# Shaping a nanobody against Tim44

Our target was the protein annotated as import inner membrane translocase subunit Tim44, from a Nitrospirota bacterium. The site spanned helices, strands and loops, with hydrophobic side chains bordered by charged and polar ones.

Target sequence: MDIFFRIQAAWMNRDLSSLTPLLSDEMKTIFQADIDTHKREKKINRIENIAVRTVEITEAWQESGQDLITARFYANLLDYTVDDSTGEVITGSKTEPVKFEEYWTFTRPVGNNLWKLSAITQG

Starting nanobody, 126 residues: QVQLQESGGGLVQAGGSLRLSCAASERIDDNYAVGWFRQGPGKEREFAAAIHLGRGETYYADSVKGRFTISRDNDKNTVYLQMNSLKPDDTAVYYCAASEGPRPLLIRLDNAWRYWGQGTQVTVSS

Co-folded model of the target and the binder:
Amino acid sequence: MDIFFRIQAAWMNRDLSSLTPLLSDEMKTIFQADIDTHKREKKINRIENIAVRTVEITEAWQESGQDLITARFYANLLDYTVDDSTGEVITGSKTEPVKFEEYWTFTRPVGNNLWKLSAITQG
Amino acid sequence: QVQLQESGGGLVQAGGSLRLSCAASERIDDNYAVGWFRQGPGKEREFAAAIHLGRGETYYADSVKGRFTISRDNDKNTVYLQMNSLKPDDTAVYYCAASEGPRPLLIRLDNAWRYWGQGTQVTVSS
Repeated sequence: MDIFFRIQAAWMNRDLSSLTPLLSDEMKTIFQADIDTHKREKKINRIENIAVRTVEITEAWQESGQDLITARFYANLLDYTVDDSTGEVITGSKTEPVKFEEYWTFTRPVGNNLWKLSAITQG
Repeated sequence: QVQLQESGGGLVQAGGSLRLSCAASERIDDNYAVGWFRQGPGKEREFAAAIHLGRGETYYADSVKGRFTISRDNDKNTVYLQMNSLKPDDTAVYYCAASEGPRPLLIRLDNAWRYWGQGTQVTVSS
């Protein structure tokens, strides 16, 4: 749960520095590239009024020296993108929530290690 | 359910153009996005471009912005990728993908896309 909200906040702030221990190297690379693009294009994706309706562990297993869990998130929120200089909405809605169901997969080395986000899928 | 078929790939000289097509087996709802990913020799699959069908919002990787244009055909369930000013580094298998959503946070993540085509080869010679 906590990682879910922290990732949304870092995304909106276009700054991953606080998330370094929480993302796999692959995820960090992809998100950083996307954030760099948003900065260059002067866009901010805003995520507001997050209401998580369901969080459940759907899988838990081990492979190749790693613990893995997948959590299902069913949530609704406001999702819109603004121009960072004018504040005008480019896409999305400040008033109409969107709903989603996403499966977040976390991994750690077996043992008492920190979880890192390694994948997100949709169903 | 949704089947995607890419076409339009081939061999082209550097500086040339190609137009890729992604045809869906059925009309895709406006709450879907369609995207293009590519995998070059010895590289991981990477995002190239996407379009949200309802809002018309487009997304481009920095490496292709200004050279590639994604668009759709309203009546034919087809999304196009116009590729101009092609470079040898653009050589890759290009895959079409479609999914409900994905929200902006997820658009560049290949694992977030549900439906995939078989891929079409684009080769750019020097």

Every structure and outcome here was computed, with no measurement behind it. Numbering ran sequentially along each chain, without an antibody scheme.

At the outset, the binder's CDR3 loop made most of the contacts, with help from CDR2 and the framework. A script chose substitutions and applied them to the best design so far, which we'll call the baseline.

## E100K+L105M+R108K

We began in CDR3. Binder E100 made a backbone hydrogen bond to target Q122, L105 lay against target W11 and F31, and R108 formed a salt bridge with target D34.

Built from the starting design, this variant was predicted to be the stronger binder and became the baseline. K108 kept the salt bridge, M105 settled against target I7 and W11, and K100 only grazed Q122. Flexible methionine may have suited that hydrophobic patch, but no substitution was isolated, and some neighbouring contacts with target I120 and Q122 were lost.

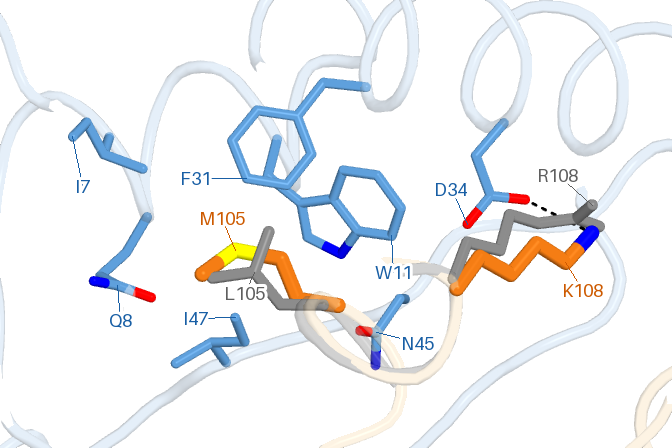
L105M and R108K near target I7, W11, F31 and D34, with old side chains gray, new ones orange and target residues blue. These views use one predicted model apiece and draw its polar contacts as dashes; the text counts only contacts that most of the models share.

## P102A+L109E+A112R

Binder P102 rested on target Q122, L109 covered target I30 and F31, and A112 brushed target I120, T121 and Q122.

With these substitutions, the binder appeared in the prediction to bind far less tightly. No reliable placement emerged, so new contacts could not be read. A charged glutamate against hydrophobic helix residues was one plausible cause.

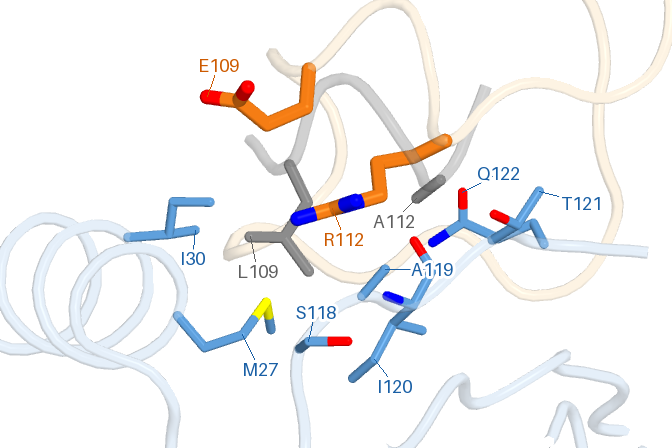
A112R and L109E near target M27, I30, I120 and Q122.

## S99R+R103I+L106F+L109F

Binder R103 hydrogen-bonded to target Q8, lay against target F100 and formed a salt bridge with target E102. L106 touched the target's F31, E102 and I120, L109 its I30 and F31, and S99 just reached its Q122.

After these substitutions, predicted affinity was much lower, with no dependable bound structure. Isoleucine could not supply arginine's polar interactions, and the phenylalanines may have been too bulky.

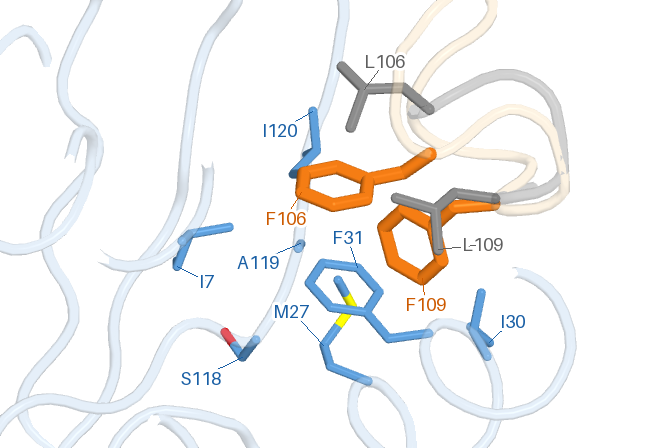
L106F and L109F near target I7, I30, F31 and I120.

## S99L+G101L+R103L

Here three CDR3 residues became leucine. S99 and G101 had skimmed target Q122, while R103 had engaged target Q8, F100 and E102.

As a result, computed affinity decreased sharply, and the binder's position was uncertain. Added hydrophobic surface apparently could not replace a matched charge, though losing glycine's flexibility may also have mattered.

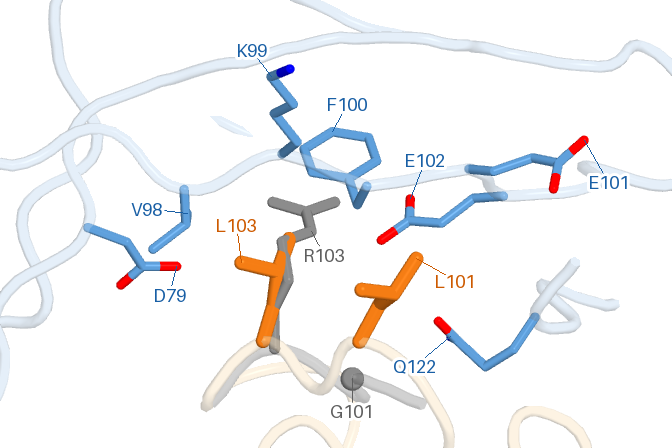
R103L and G101L, overlaid on the baseline pose, near target F100, E102 and Q122.

## R103S

This variant changed only the binder arginine that met target Q8, F100 and E102, replacing it with a small polar serine.

For R103S, binding probably deteriorated greatly, according to a prediction that yielded no convincing complex. Serine presumably lacked both the reach and the charge for that spot. Losing R103 could therefore have been enough to explain the previous two results.

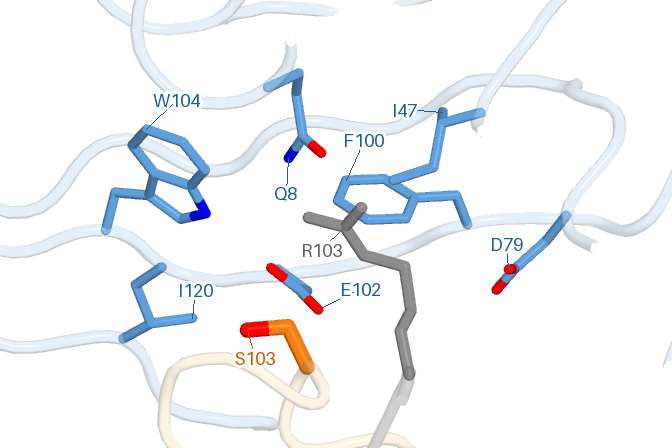
R103S near target Q8, F100, E102 and W104.

## N111T

Further along CDR3, N111 sat against target A119. Threonine kept the position polar but added a branch beside the backbone.

The computed result was severely impaired binding, without a trustworthy pose. That modest contact hardly explained so large an effect. Perhaps asparagine supported a loop shape that threonine disfavored.

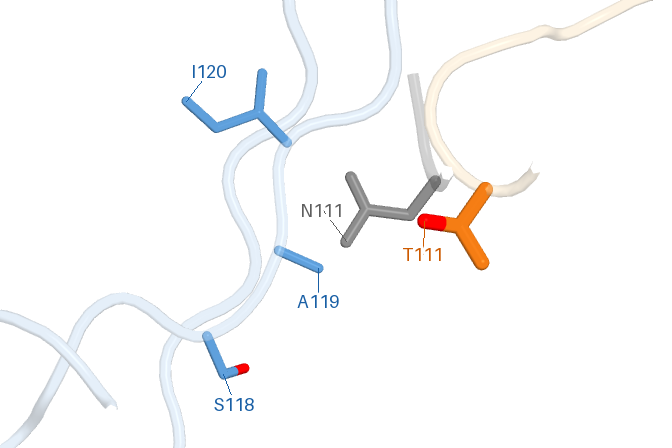
N111T beside target S118, A119 and I120.

## P102S

Binder P102, which leaned on target Q122, was next exchanged for serine.

This variant was predicted to be the weaker binder. Yet S102 hydrogen-bonded to Q122 through both backbone and side chain, while binder P104 shifted from target D79 to N45. Loop rearrangement may have offset the gains, a reminder that extra hydrogen bonds need not improve a design.

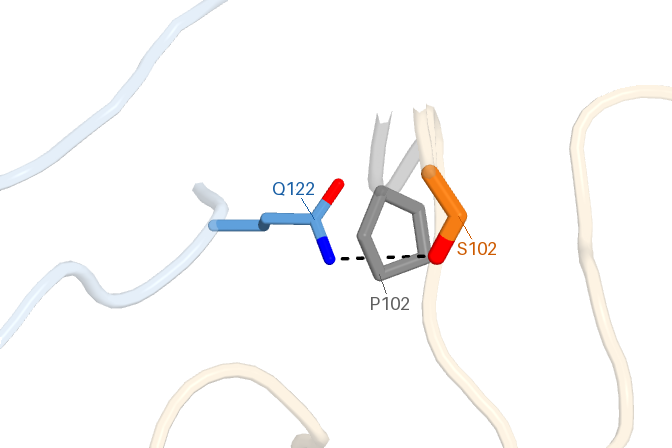
P102S beside target Q122.

## E57Y+R103V+M105I+L106H

In CDR2, E57 touched target T91 and hydrogen-bonded to the backbone of target G92. In CDR3, R103 paired with the target's E102, M105 met its I7 and W11, and L106 its F31, E102 and I120.

With these substitutions, the modelled binder appeared to hold far less tightly and could not be placed reliably. Removing R103 was the likeliest cause, so we learned little about the other positions.

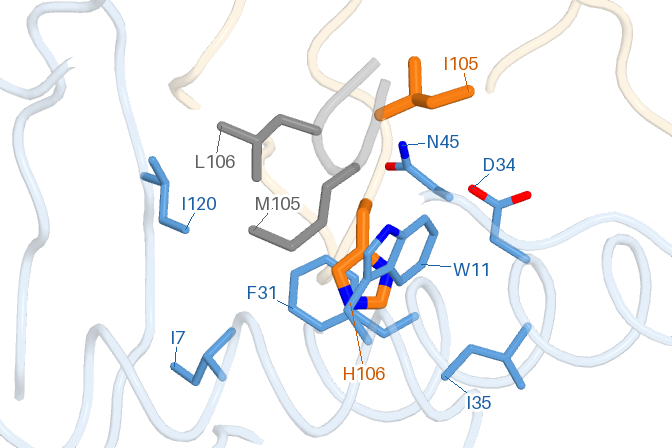
M105I and L106H, overlaid on the baseline pose, near target I7, W11, F31 and I120.

## E57L+G101K+L106P+K108Y

Binder E57 met the target loop at T91 and G92, and G101 grazed target Q122. L106 lay among target F31, E102 and I120, while K108 paired with target D34.

After this change, expected affinity was far lower, and no clear binding arrangement emerged. Tyrosine could not preserve the salt bridge, and proline may have distorted CDR3, but their effects could not be separated from the rest.

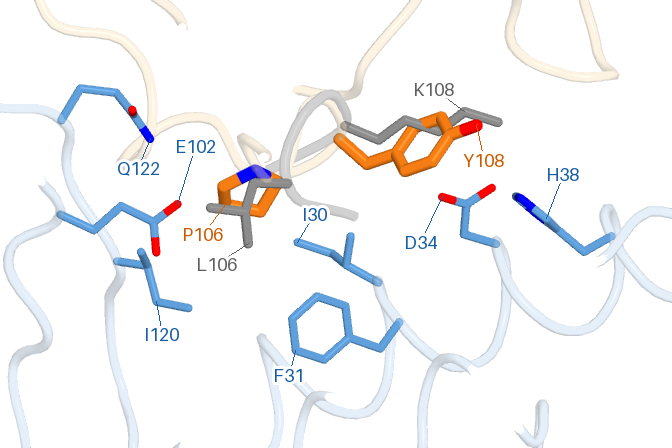
L106P and K108Y, overlaid on the baseline pose, near target F31, D34, E102 and I120.

## E57D+P102M+P104T+A112V

The baseline was still our first variant. Its E57 contacted target T91 and G92, P102 and P104 rested on target Q122 and D79 respectively, and A112 lightly touched target I120 through Q122.

As a result of these substitutions, predicted affinity increased, and all four were carried forward. D57 kept the loop contacts, while M102 only brushed target V98 and Q122. T104 packed against target N45 and hydrogen-bonded to D79 through backbone and side chain. V112 packed against I120 and Q122, with a backbone-to-backbone hydrogen bond to the latter.

A hydroxyl facing aspartate and a larger hydrophobic group facing isoleucine both made chemical sense, though this variant singled out neither.

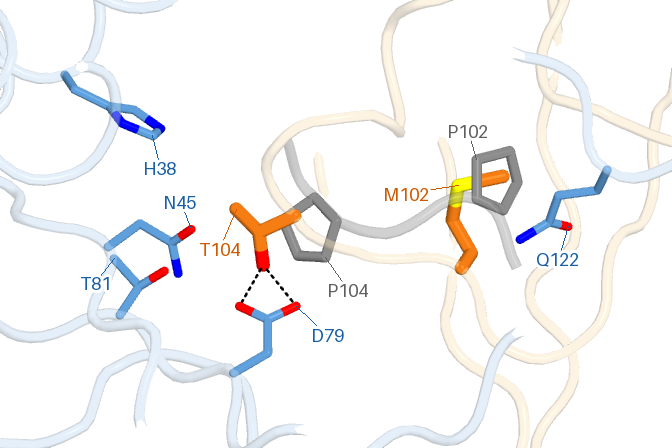
P104T and P102M near target N45, D79 and Q122.

## Y59S+S99G+T104V+L109N

Binder Y59, in CDR2, lay against target T91. S99 and T104 hydrogen-bonded to target Q122 and D79 respectively, and L109 covered target I30 and F31.

For this variant, modelled binding probably deteriorated steeply, and no credible pose remained. Each substitution removed something potentially useful: an aromatic ring at 59, hydroxyls at 99 and 104, and a hydrophobic side chain at 109.

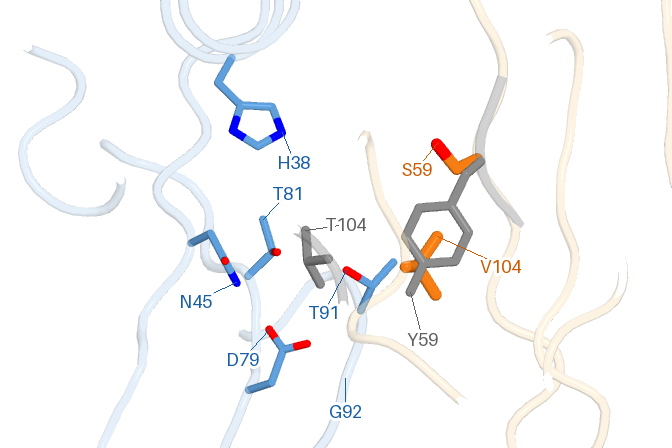
T104V and Y59S, overlaid on the baseline pose, near target N45, D79 and T91.

## T58Y+G101A+L109R

Binder T58, in CDR2, had no lasting target contact. G101 made a backbone hydrogen bond to target Q122, and L109 sat on target I30 and F31.

The prediction was impaired binding. Y58 likewise found no steady partner, and A101 kept the hydrogen bond while adding contact with target F100. R109 still touched I30, but both it and binder L106 lost F31. Placing a charge on this hydrophobic patch was a plausible, unisolated cause.

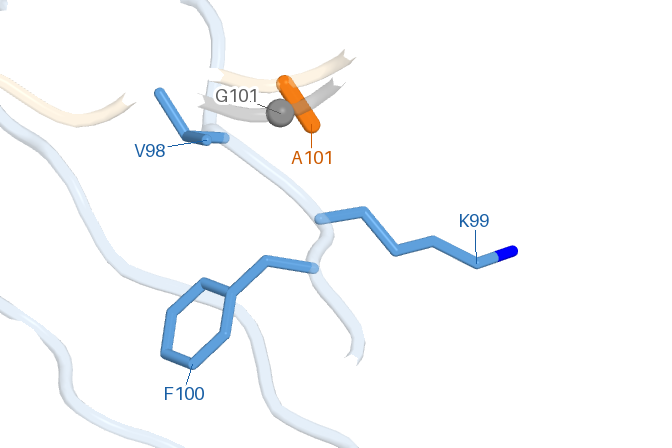
G101A beside target V98, K99 and F100.

## D57Y+Y59R+M102G+T104D

Binder D57 and Y59 both touched target T91, M102 skimmed target V98 and Q122, and T104 engaged target N45 and D79.

This variant was computed to be a much weaker binder than the baseline, with no well-defined placement. Aspartate at 104 may have repelled D79, although disrupted CDR2 contacts or a looser CDR3 could also have contributed.

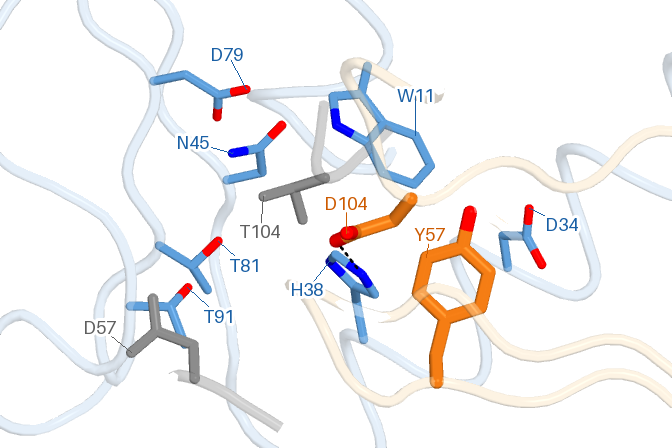
T104D and D57Y near target N45, D79 and T91.

## L109I

Binder L109, lying on target I30 and F31, was swapped for its isomer, moving the side-chain branch closer to the backbone.

With L109I, the binder appeared in the prediction to bind more tightly, and this became the baseline. I109 kept the same partners. Elsewhere, binder M105 reached target F31, N111 made a backbone hydrogen bond to target T121, and R114 met target Q122. Some contacts disappeared, including binder L106 with F31 and framework D62 with target T37. The new shape may have seated the whole loop better.

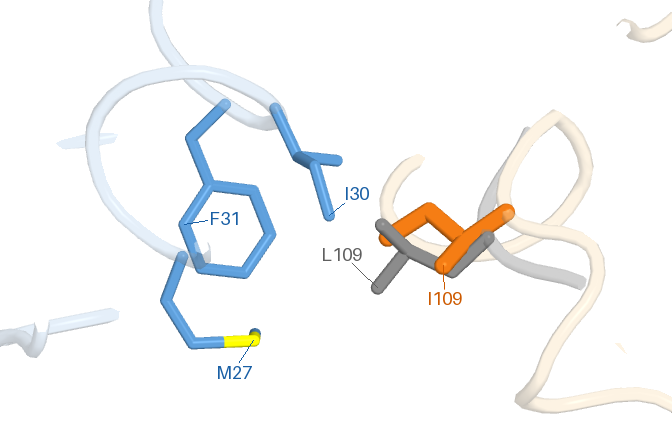
L109I beside target M27, I30 and F31.

## V112A

Binder V112 packed against target I120 and Q122 and shared a backbone hydrogen bond with Q122. This substitution restored the original alanine.

After V112A, predicted affinity was lower, so valine stayed. The backbone bond survived, but the packing vanished, as did hydrogen bonds from binder S99 and K100 to Q122 and from N111 to target T121. Valine's extra bulk apparently steadied CDR3 against the end of the target chain.

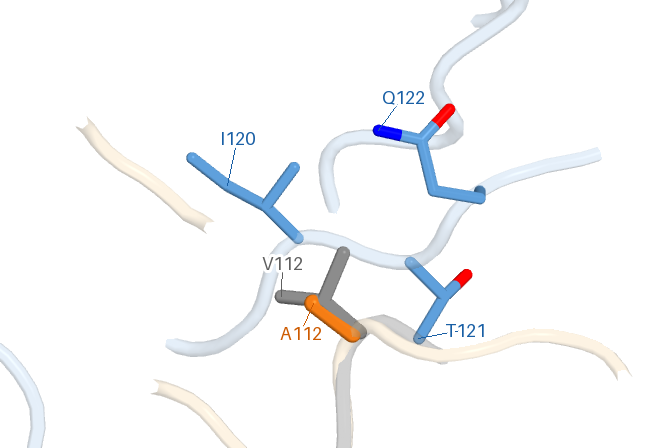
V112A beside target I120, T121 and Q122.

## What this target wanted

The best design was the L109I variant, predicted to bind far better than the start. Altogether it carried E57D+E100K+P102M+P104T+L105M+R108K+L109I+A112V.

Final sequence: QVQLQESGGGLVQAGGSLRLSCAASERIDDNYAVGWFRQGPGKEREFAAAIHLGRGDTYYADSVKGRFTISRDNDKNTVYLQMNSLKPDDTAVYYCAASKGMRTMLIKIDNVWRYWGQGTQVTVSS

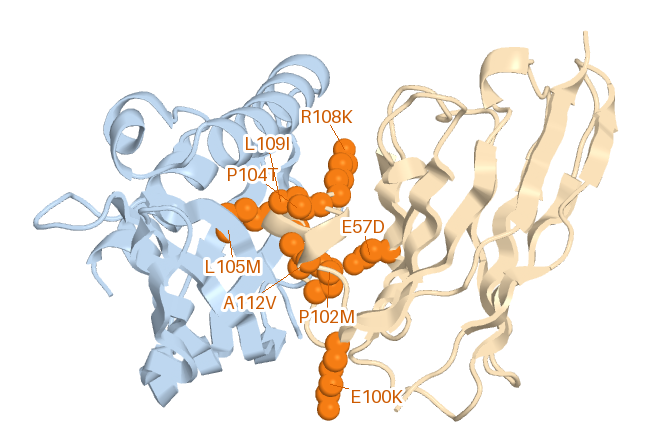
The whole final complex, with the target pale blue, the binder pale orange and side chains that differ from the start as orange spheres.

The predictions favored a CDR3 that combined hydrophobic packing with well-placed polar groups. Single substitutions gave the clearest evidence: arginine at 103 facing target Q8, F100 and E102, isoleucine at 109 on target I30 and F31, valine at 112 against target I120 and Q122, and asparagine over threonine at 111.

With less direct support, they favored a hydroxyl at binder position 104 for target D79, hydrophobic side chains at 105 and 106, and a positive charge at 108 for target D34. Around these, CDR2's R55, D57 and Y59 held the target loop at T91 and G92, while framework D62 and K65 formed salt bridges with target R40 and E41.

The predictions disfavored replacing R103, shrinking V112 to alanine and putting serine at 102. Charged or polar residues at 109, an acid at 104 and replacements for L106 also looked best avoided, although each was seen only alongside other substitutions.